# A nanobody against a MerR family transcriptional regulator, residue by residue

The target is a MerR family transcriptional regulator from Nonomuraea muscovyensis, possibly a single domain of it. Residues are numbered sequentially along each chain.

Target sequence: MEQVADQLGTATEIARALHGLCANLTPAMIRGYAHRGHMVNRGHDKTGRPLYRVGDVLDLLIEKIAG

Starting nanobody sequence: QVQLVESGGGLVQAGDSLRLSCAASGRTSGIKGSGWFRQALGKEREFVAVIDLILGFPYYTDSVKGRFTISRDNAKNTVYLQMNSLKPEDTAVYYCARSGGPLMRGAPDEKNYDYWGQGTQVTVSS

Here is the predicted structure of the unmutated complex.
């Protein structure tokens, strides 16, 4: 059983899932955070796309909203 | 600058429920997360649960998932831990803690928490 924060998704999947919380969060921003080293790739899906942890994205959003 | 006061601890029987409260006073701006740790006699203090105060997402240690629920009331500067189906293994002093940083990545690490309460005893008898 996985908690929301431990779930993995592609940048597109996560941006879509979190759209109601932050409409300005785009897949490009998520991939950019990973490229700049703010979070790490947690594996790949069956088609080779990088997977990211939802909790890692949530932490970055929390900083952006509160910070 | 933040004062944390835990309440709601006590002596209960296995299978019972308890609700812990952590009320914060003083400066609360910049606080992003609030959680609970516990320390059983003779053991190291361990992470139990955290909730982010901005978006409301919880995170739990494996041994309490499905039994404990963390929640917040931002208007009262209070965080709650509802503990259901208590077991003797849950016996511990429970500490409230708060952080100025987000915690979905670092919840178990005590060094990420800036403010701590004095603790409240929970004792679960068989």
């Amino acid at each position: 059983m996985e908690q929301v924060a431990d779930q993995l998704g592609t940048a597109t999947e996560i941006a879509r899932a979190l759209h109601g919380l932050c409409a300005n969060l785009t897949p490009a921003m998520i991939r950019g955070y990973a490229h700049r080293g703010h979070m790490v790739n947690r594996g790949h899906d069956k088609t080779g796309r990088p997977l990211y942890r939802v909790g890692d994205v949530l932490d970055l959003l929390i900083e952006k909203i509160a910070g | 600058q933040v004062q944390l006061v835990e309440s709601g601890g006590g002596l209960v029987q296995a299978g019972d429920s308890l609700r812990l409260s952590c009320a914060a006073s003083g400066r609360t701006s910049g606080i992003k997360g609030s959680g609970w740790f516990r320390q059983a006699l003779g053991k190291e203090r361990e992470f139990v649960a955290v909730i982010d105060l901005i978006l409301g997402f919880p995170y739990y240690t494996d041994s309490v998932k499905g039994r404990f629920t963390i929640s917040r009331d931002n208007a009262k500067n209070t965080v709650y831990l509802q503990m259901n189906s208590l077991k003797p293994e849950d016996t511990a002093v429970y500490y409230c803690a708060r952080s100025g940083g987000p915690l979905m990545r670092g919840a178990p690490d005590e060094k990420n928490y800036d403010y701590w309460g004095q603790g409240t005893q929970v004792t679960v008898s068989s």

Every structure and every outcome described here is computed; no experiment has tested any of them.

## Tyrosine in place of Phe57, threonine in place of Pro58, glycine in place of Arg105

The first step changes two neighbours in CDR2 and one residue in CDR3. Predicted affinity is much lower, so the starting design remains the incumbent. In it, binder Phe57 sits against target Val4, Leu21 and Leu58, while Pro58 only grazes target Gln3. Arg105 reaches the backbone of target His38 with its side chain and hydrogen-bonds to target Asp59 through its own backbone. The model cannot place the variant reliably, so its new contacts are unknown. Tyrosine's polar hydroxyl may suit the greasy surroundings of Phe57 poorly, but the three mutations cannot be separated.

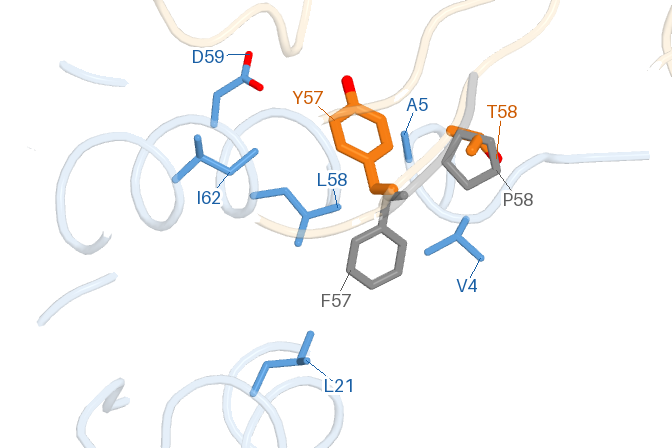
Tyrosine in place of Phe57 and threonine in place of Pro58, laid onto the earlier design's pose, with target Val4, Ala5, Leu21, Leu58, Asp59 and Ile62; old side chains are gray, new ones orange and target residues blue. Here and below, any dashes link polar atoms that lie close in one sampled model; the description keeps to bonds found in a majority of the models.

## Asparagine in place of Lys32, valine in place of Ile54, asparagine in place of Gly101

This step touches all three CDRs. The predicted effect is strongly negative, and none of the mutations is kept. In the incumbent, Lys32 of CDR1 lies against target Ile62, Glu63 and Ala66, and Ile54 of CDR2 covers target Ile62, Ile65 and Ala66. Gly101 of CDR3 has no lasting contact with the target. No trustworthy pose emerges for the variant. One plausible factor is charge: asparagine is neutral, so it gives up lysine's attraction to the acidic Glu63. How much each mutation contributes stays open.

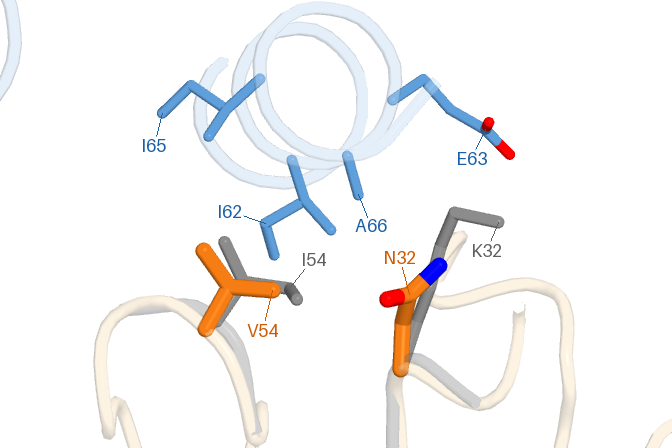
Asparagine in place of Lys32 and valine in place of Ile54, laid onto the earlier design's pose, with target Ile62, Glu63, Ile65 and Ala66.

## Valine in place of Ile54, phenylalanine in place of Met104

Valine at position 54 returns, now paired with a CDR3 mutation. The pair is expected to be a stronger binder, and both mutations are carried forward. Val54 still covers target Ile62 and Ile65 but gives up Ala66. Phe104 keeps everything Met104 had: packing against target Ala5, Gly55, Leu58 and Asp59, and backbone hydrogen bonds to Arg53 and Asp59. Nearby, binder Leu55 now also touches target Leu61. Phenylalanine's broad aromatic ring may fill the site at 104 better than methionine, though the pair was only tested together.

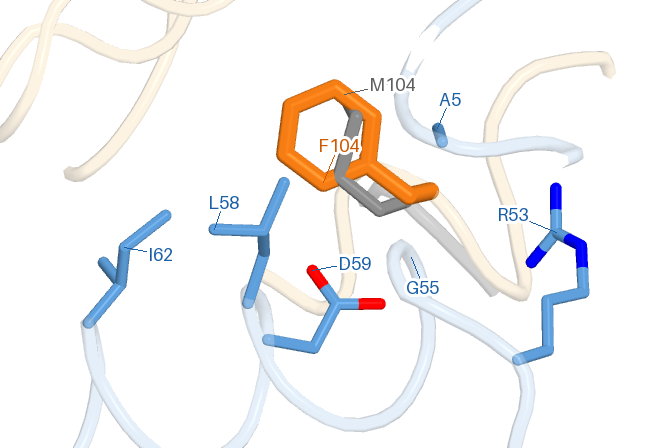
Phenylalanine in place of Met104, with target Ala5, Arg53, Gly55, Leu58, Asp59 and Ile62.

## Glutamate in place of Tyr59

This single mutation in CDR2 is expected to reduce affinity severely, and the incumbent stands. There, Tyr59 packs against target Gln3, Ala5 and Asp6 and also hydrogen-bonds to Asp6. With glutamate the binding mode can no longer be predicted dependably. The likely problem is charge: glutamate is negative, and it would be placed near the negative Asp6 of the target while also losing the aromatic ring.

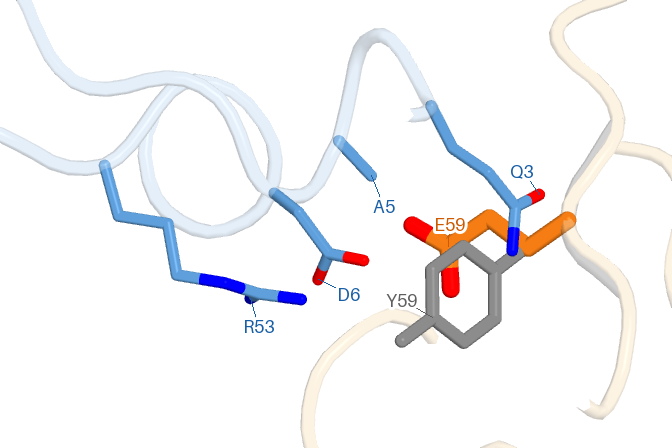
Glutamate in place of Tyr59, laid onto the earlier design's pose, with target Gln3, Ala5, Asp6 and Arg53.

## Leucine in place of Pro102

Another single mutation, this time in CDR3. Predicted binding is far weaker, and proline stays. Pro102 rests against target Asp59, next to the binder residues that hydrogen-bond to that same aspartate. The leucine variant has no pose firm enough to interpret. Leucine is bulkier and more flexible than proline, so it may disturb this part of the loop; that is an inference, since no new contacts can be read.

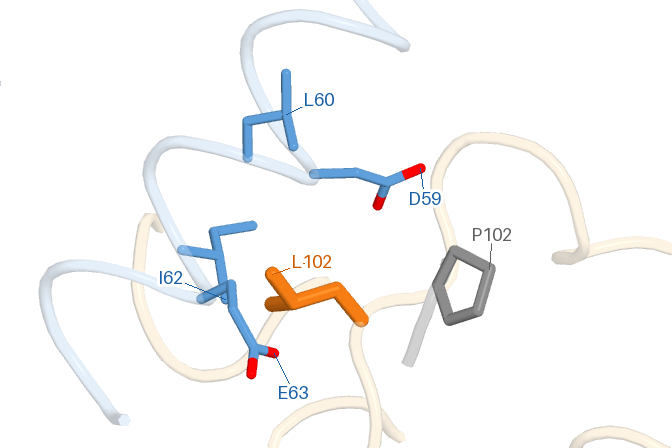
Leucine in place of Pro102, laid onto the earlier design's pose, with target Asp59, Leu60, Ile62 and Glu63.

## Isoleucine in place of Val54, isoleucine in place of Leu55, leucine in place of Phe104

Here position 54 goes back to its original isoleucine while two neighbours in the interface change. Predicted affinity falls sharply, and nothing is carried forward. The incumbent's Val54 packs against target Ile62 and Ile65, Leu55 against Leu61 and Ile62, and Phe104 against Ala5, Gly55, Leu58 and Asp59. The variant's arrangement is too uncertain to compare. Leucine lacks the aromatic ring of Phe104, which may matter, but the blame cannot be assigned among three mutations.

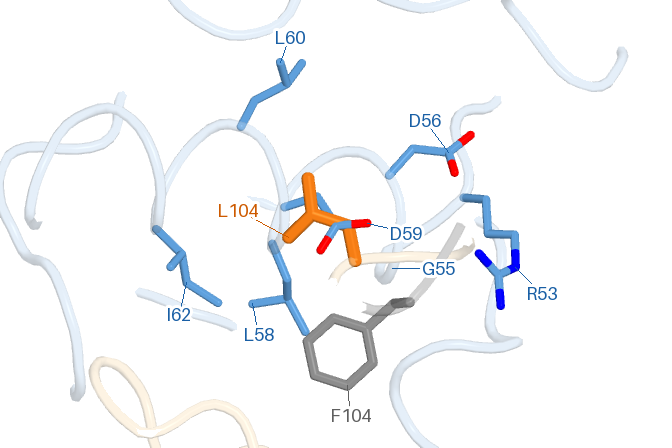
Leucine in place of Phe104, laid onto the earlier design's pose, with target Arg53, Gly55, Asp56, Leu58, Asp59, Leu60 and Ile62.

## Asparagine in place of Asp52, arginine in place of Gly100, methionine in place of Phe104

The trio is expected to be a much weaker binder than the incumbent, which is retained. This time the contacts can be read. Asn52 still packs against target Ile62, as Asp52 did, and position 100 only brushes Glu63 before and after. Met104 keeps its backbone hydrogen bonds to target Arg53 and Asp59 but no longer packs against Ala5 or Asp59. Elsewhere, Lys32 leaves Ile62, Leu103 loses its backbone hydrogen bond to Asp59, and Pro102 gains contact with Ile62. Methionine's slimmer, flexible chain probably covers the site less well than phenylalanine, but the other two mutations may contribute.

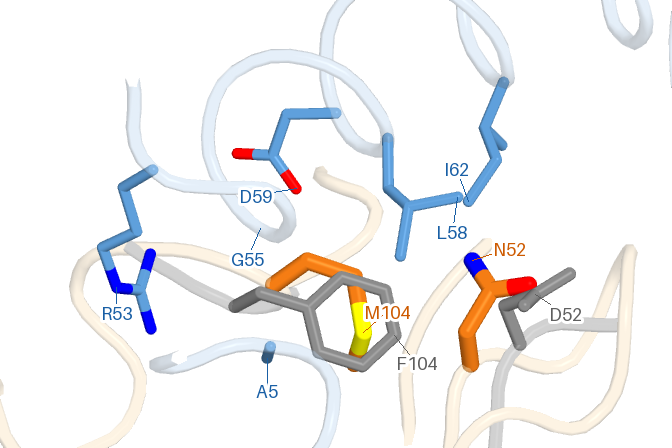
Methionine in place of Phe104 and asparagine in place of Asp52, with target Ala5, Arg53, Gly55, Leu58, Asp59 and Ile62.

## Phenylalanine in place of Leu55

A single CDR2 mutation, and the predicted effect is positive. Phe55 joins the incumbent. Leu55 touched only target Leu61 and Ile62; Phe55 keeps both and adds Leu21, Leu58 and Ile65. All of these are hydrophobic, so the larger aromatic side chain plausibly buries more greasy surface. Because nothing else changed, the gain belongs to this mutation.

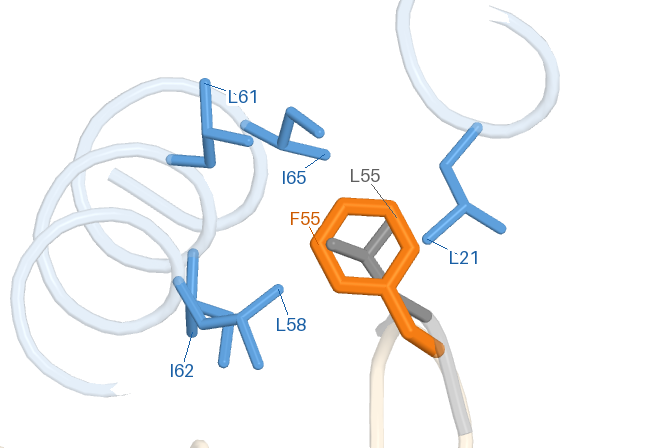
Phenylalanine in place of Leu55, with target Leu21, Leu58, Leu61, Ile62 and Ile65.

## Valine in place of Pro58, leucine in place of Phe104

This pair joins a CDR2 position at the interface's edge with a central CDR3 one. Predicted binding is much weaker, and both mutations are dropped. Pro58 has only a marginal contact with target Gln3, whereas Phe104 packs against Ala5, Gly55, Leu58 and Asp59. The variant yields no settled pose. Loss of the aromatic ring at 104 is again a reasonable suspicion, but valine at 58 could share the responsibility.

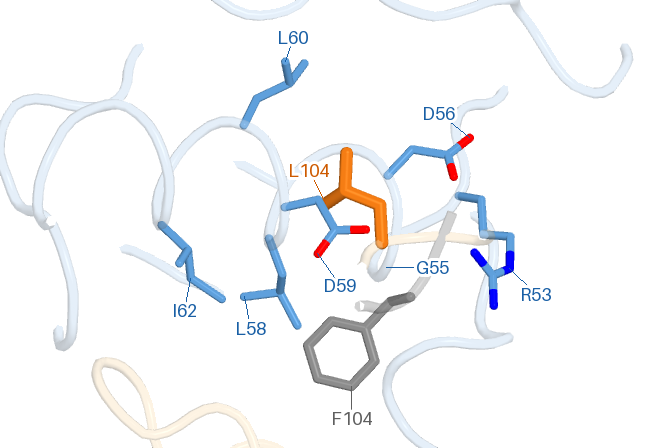
Leucine in place of Phe104, laid onto the earlier design's pose, with target Arg53, Gly55, Asp56, Leu58, Asp59, Leu60 and Ile62.

## Isoleucine in place of Phe55

Now position 55 is tested alone. Isoleucine is expected to reduce affinity greatly, so Phe55 stays. Of the target residues Phe55 covers (Leu21, Leu58, Leu61, Ile62 and Ile65), Ile55 keeps only Ile62. The whole pose shifts: binder Phe57 loses target Leu21, and Phe104 loses Ala5. Isoleucine is just as hydrophobic in character, so size and shape probably matter here, not greasiness alone.

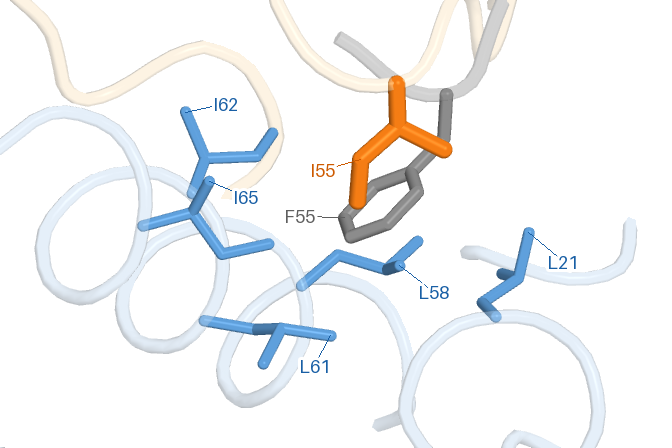
Isoleucine in place of Phe55, with target Leu21, Leu58, Leu61, Ile62 and Ile65.

## Serine in place of Pro58

Tested alone, this mutation lowers predicted affinity, though less drastically than many others. Pro58 is retained. Neither proline nor serine does more than skim target Gln3, so the direct contact offers no explanation. The one recorded loss is elsewhere, where binder Lys32 no longer packs against target Glu63. Proline is more rigid than serine and may help hold the loop in shape, but the contacts do not prove it.

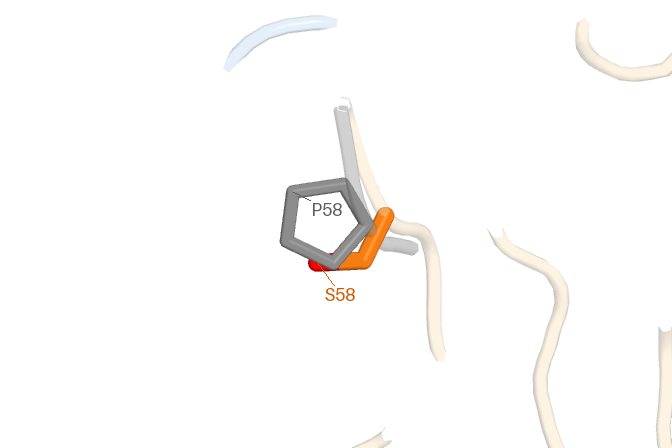
Serine in place of Pro58, with no target residue close enough to be drawn.

## Valine in place of Asp52

For this single CDR2 mutation, predicted binding is far weaker, and Asp52 remains. Val52 packs against target Ile62 just as Asp52 did. The damage appears around it: Lys32 loses target Glu63, and Val54 loses both Ile62 and Ile65. Replacing a charged side chain with a greasy one may upset the local arrangement of the binder, but the contacts do not show how.

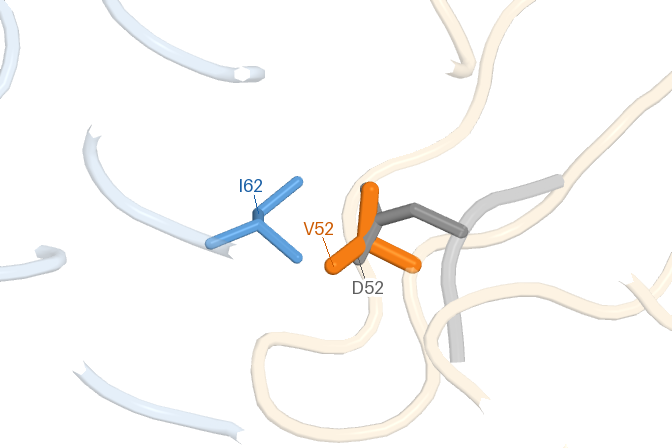
Valine in place of Asp52, with target Ile62.

## Asparagine in place of Asp52, leucine in place of Phe104

Both positions have been changed before, but not as this pair. The predicted effect is strongly negative, and the incumbent is unchanged. It keeps Asp52 against target Ile62, and Phe104 against Ala5, Gly55, Leu58 and Asp59. No believable pose is available for the variant. Asparagine removes the negative charge at 52 and leucine removes the ring at 104; either change, or both, could be responsible.

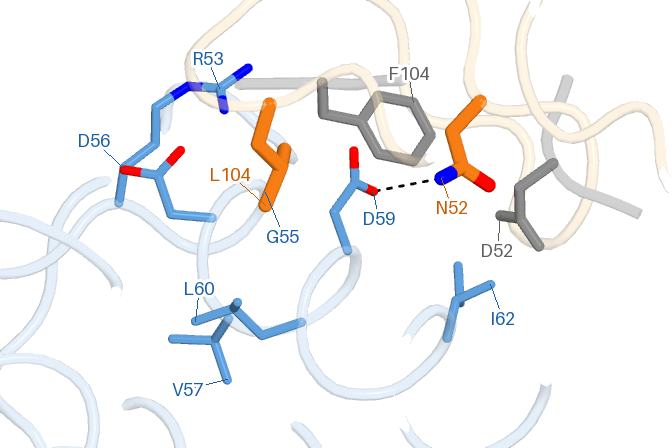
Leucine in place of Phe104 and asparagine in place of Asp52, with target Arg53, Gly55, Asp56, Val57, Asp59, Leu60 and Ile62.

## Glycine in place of Val54

With this single mutation, the design is expected to be a much weaker binder, and Val54 is kept. Val54 packs against target Ile62 and Ile65; Gly54 holds no stable contact with the target. Phe104 picks up Ile62, evidently without making good the loss. The simplest reading is that glycine has no side chain with which to cover these two isoleucines.

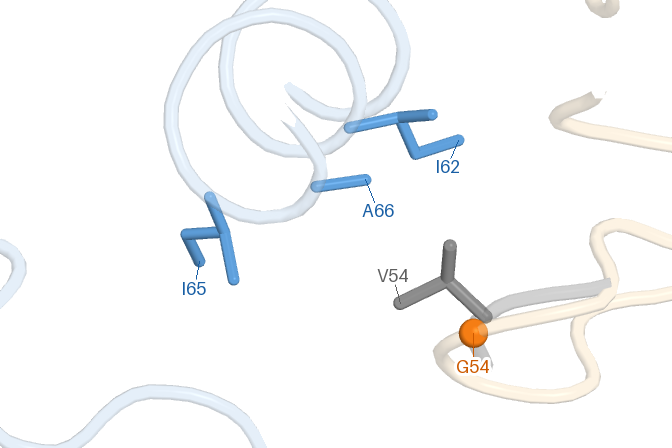
Glycine in place of Val54, with target Ile62, Ile65 and Ala66.

## Alanine in place of Pro102, valine in place of Leu103, alanine in place of Gly106

Three CDR3 residues change together. Predicted affinity is higher, and all three mutations enter the incumbent. Their direct contacts look the same as before: position 102 packs against target Asp59, position 103 hydrogen-bonds to Asp59 through its backbone, and position 106 has no steady contact. What is new lies in CDR1, where Lys32 forms a salt bridge with target Glu63. This pairing of opposite charges may contribute to the gain, but which mutation brings it about is unclear.

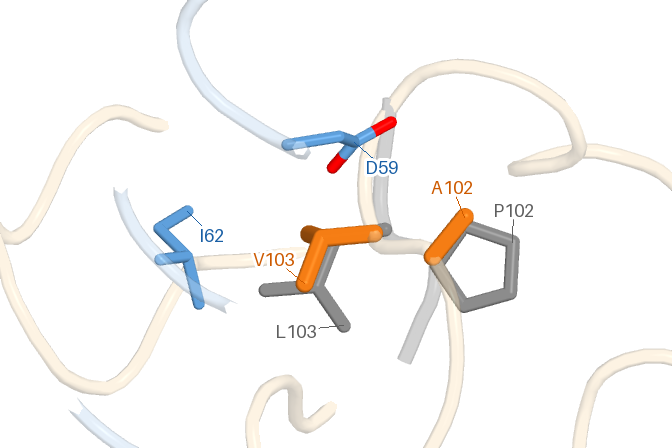
Valine in place of Leu103 and alanine in place of Pro102, with target Asp59 and Ile62.

## Isoleucine in place of Val54, methionine in place of Phe57, arginine in place of Val103

This step spans CDR2 and CDR3. Predicted affinity is much lower, and all three mutations are discarded. Ile54 packs against target Ile62 and Ile65, exactly as Val54 does. Met57 keeps Val4 and Leu58 but loses Leu21. Arg103 preserves the backbone hydrogen bond to Asp59, while Lys32 no longer packs against Glu63. Methionine lacks phenylalanine's ring, which may explain the thinner coverage at 57, yet the overall drop cannot be pinned on one mutation.

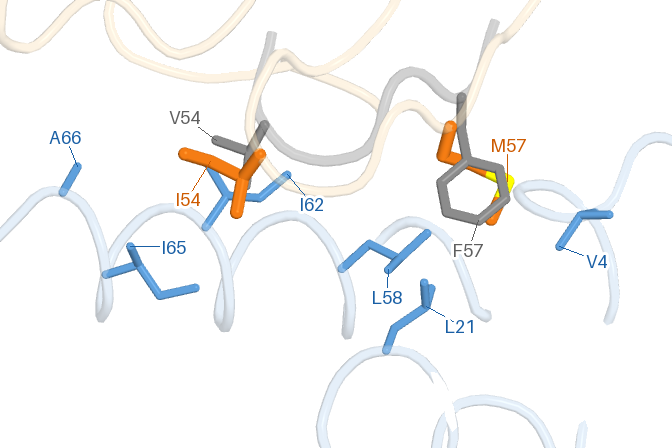
Methionine in place of Phe57 and isoleucine in place of Val54, with target Val4, Leu21, Leu58, Ile62, Ile65 and Ala66.

## Leucine in place of Phe55, leucine in place of Tyr59, asparagine in place of Arg105

Together these mutations are expected to reduce affinity greatly, and the incumbent holds. Leu55 keeps target Leu61 and Ile62 but loses Leu21, Leu58 and Ile65. Leu59 keeps only Gln3, giving up Ala5 and Asp6 along with the hydrogen bond to Asp6. Asn105 retains the backbone hydrogen bond to Asp59 and adds hydrogen bonds to Arg53 and Asp59, while Phe104 gains Ile62. These gains do not rescue the design, perhaps because two aromatic side chains are lost at once.

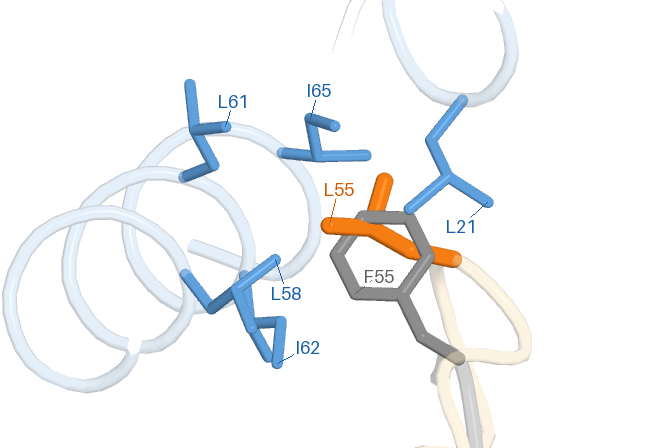
Leucine in place of Phe55, with target Leu21, Leu58, Leu61, Ile62 and Ile65.

## Aspartate in place of Lys32, isoleucine in place of Phe104

This pair swaps a charge in CDR1 and a ring in CDR3. Predicted binding is far weaker, and neither mutation is kept. In the incumbent, Lys32 packs against target Ile62, Glu63 and Ala66 and forms the salt bridge with Glu63. The variant cannot be positioned with any assurance. Aspartate would set a negative charge near the negative Glu63, a likely source of repulsion, but isoleucine at 104 may be equally to blame.

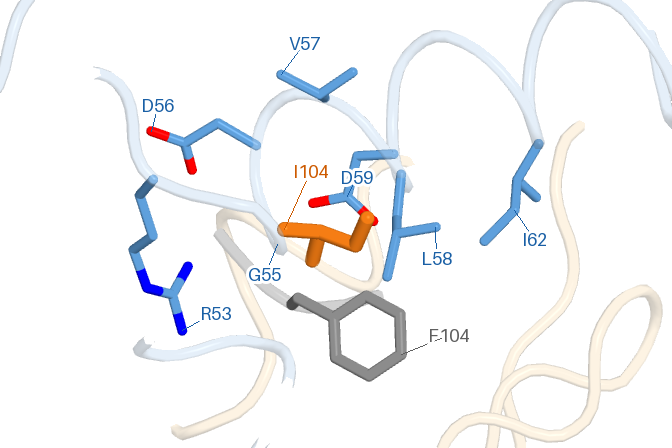
Isoleucine in place of Phe104, laid onto the earlier design's pose, with target Arg53, Gly55, Asp56, Val57, Leu58, Asp59 and Ile62.

## Phenylalanine in place of Tyr59, valine in place of Phe104

The predicted effect is strongly negative, and the incumbent again stays as it was. Tyr59 packs against target Gln3, Ala5 and Asp6 and hydrogen-bonds to Asp6; Phe104 packs against Ala5, Gly55, Leu58 and Asp59. The variant's contacts are not predicted clearly enough to read. Phenylalanine keeps the ring at 59 but lacks the hydroxyl, so its side chain cannot hydrogen-bond to Asp6. Valine at 104 is a second possible cause.

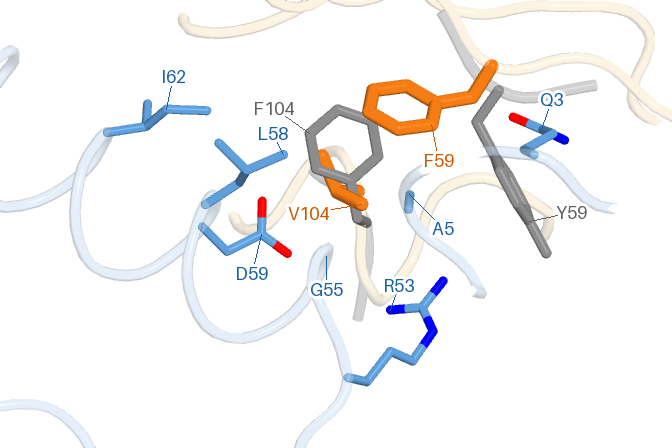
Valine in place of Phe104 and phenylalanine in place of Tyr59, with target Gln3, Ala5, Arg53, Gly55, Leu58, Asp59 and Ile62.

## The best design

The overall best is the incumbent formed when Ala102, Val103 and Ala106 joined Val54, Phe55 and Phe104. It is predicted to bind far more strongly than the starting design.

Best nanobody sequence: QVQLVESGGGLVQAGDSLRLSCAASGRTSGIKGSGWFRQALGKEREFVAVIDLVFGFPYYTDSVKGRFTISRDNAKNTVYLQMNSLKPEDTAVYYCARSGGAVFRAAPDEKNYDYWGQGTQVTVSS

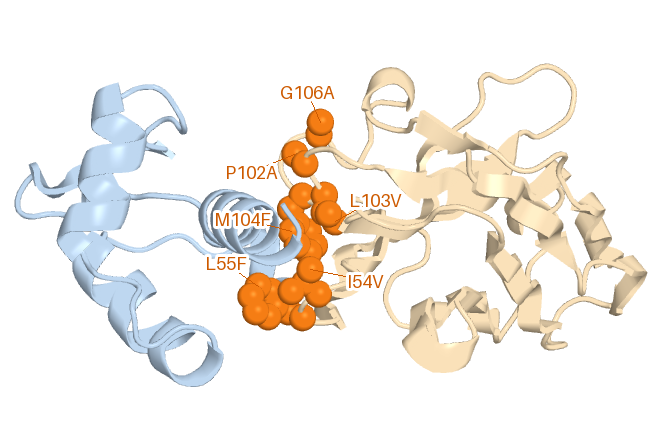
The whole final complex, with the target pale blue, the binder pale orange and the side chains that differ from the start shown as orange spheres.

## What this target wants from a binder

The predictions favor a greasy, largely aromatic CDR2 against the target's hydrophobic helix surface. Position 55 gives the clearest lesson: phenylalanine beats leucine and isoleucine in single-mutation tests, spreading over Leu21, Leu58, Leu61, Ile62 and Ile65. Position 54 needs a real side chain to cover Ile62 and Ile65. Valine serves well and glycine does not, while valine against isoleucine was never compared alone. Phenylalanine also looks best kept at 57, though its replacements came only in combinations.

At 59, tyrosine combines ring and hydroxyl beside Gln3, Ala5 and Asp6. Glutamate is clearly disfavored there; leucine and phenylalanine also fared badly, but in company. In CDR3, phenylalanine is the favored choice at 104, near Ala5, Gly55, Leu58 and Asp59. Methionine, leucine, isoleucine and valine all accompanied losses, always alongside other mutations.

A positive charge at 32 suits Glu63, and neutral or negative replacements appeared only in failing combinations. Asp52 and Pro58 deserve caution: changing either alone hurts the prediction, though their own contacts do not explain why. At 102, leucine is disfavored, whereas alanine is accepted alongside Val103 and Ala106. Backbone hydrogen bonds from 103, 104 and 105 to Asp59 are worth preserving, but they are not sufficient, since designs that keep them can still be predicted to bind much more weakly.

The predictions therefore favor broad aromatic cover over the hydrophobic helices, lysine facing Glu63 and tyrosine beside Asp6. They advise against shrinking the central aromatics or placing negative charge next to the target's acidic residues.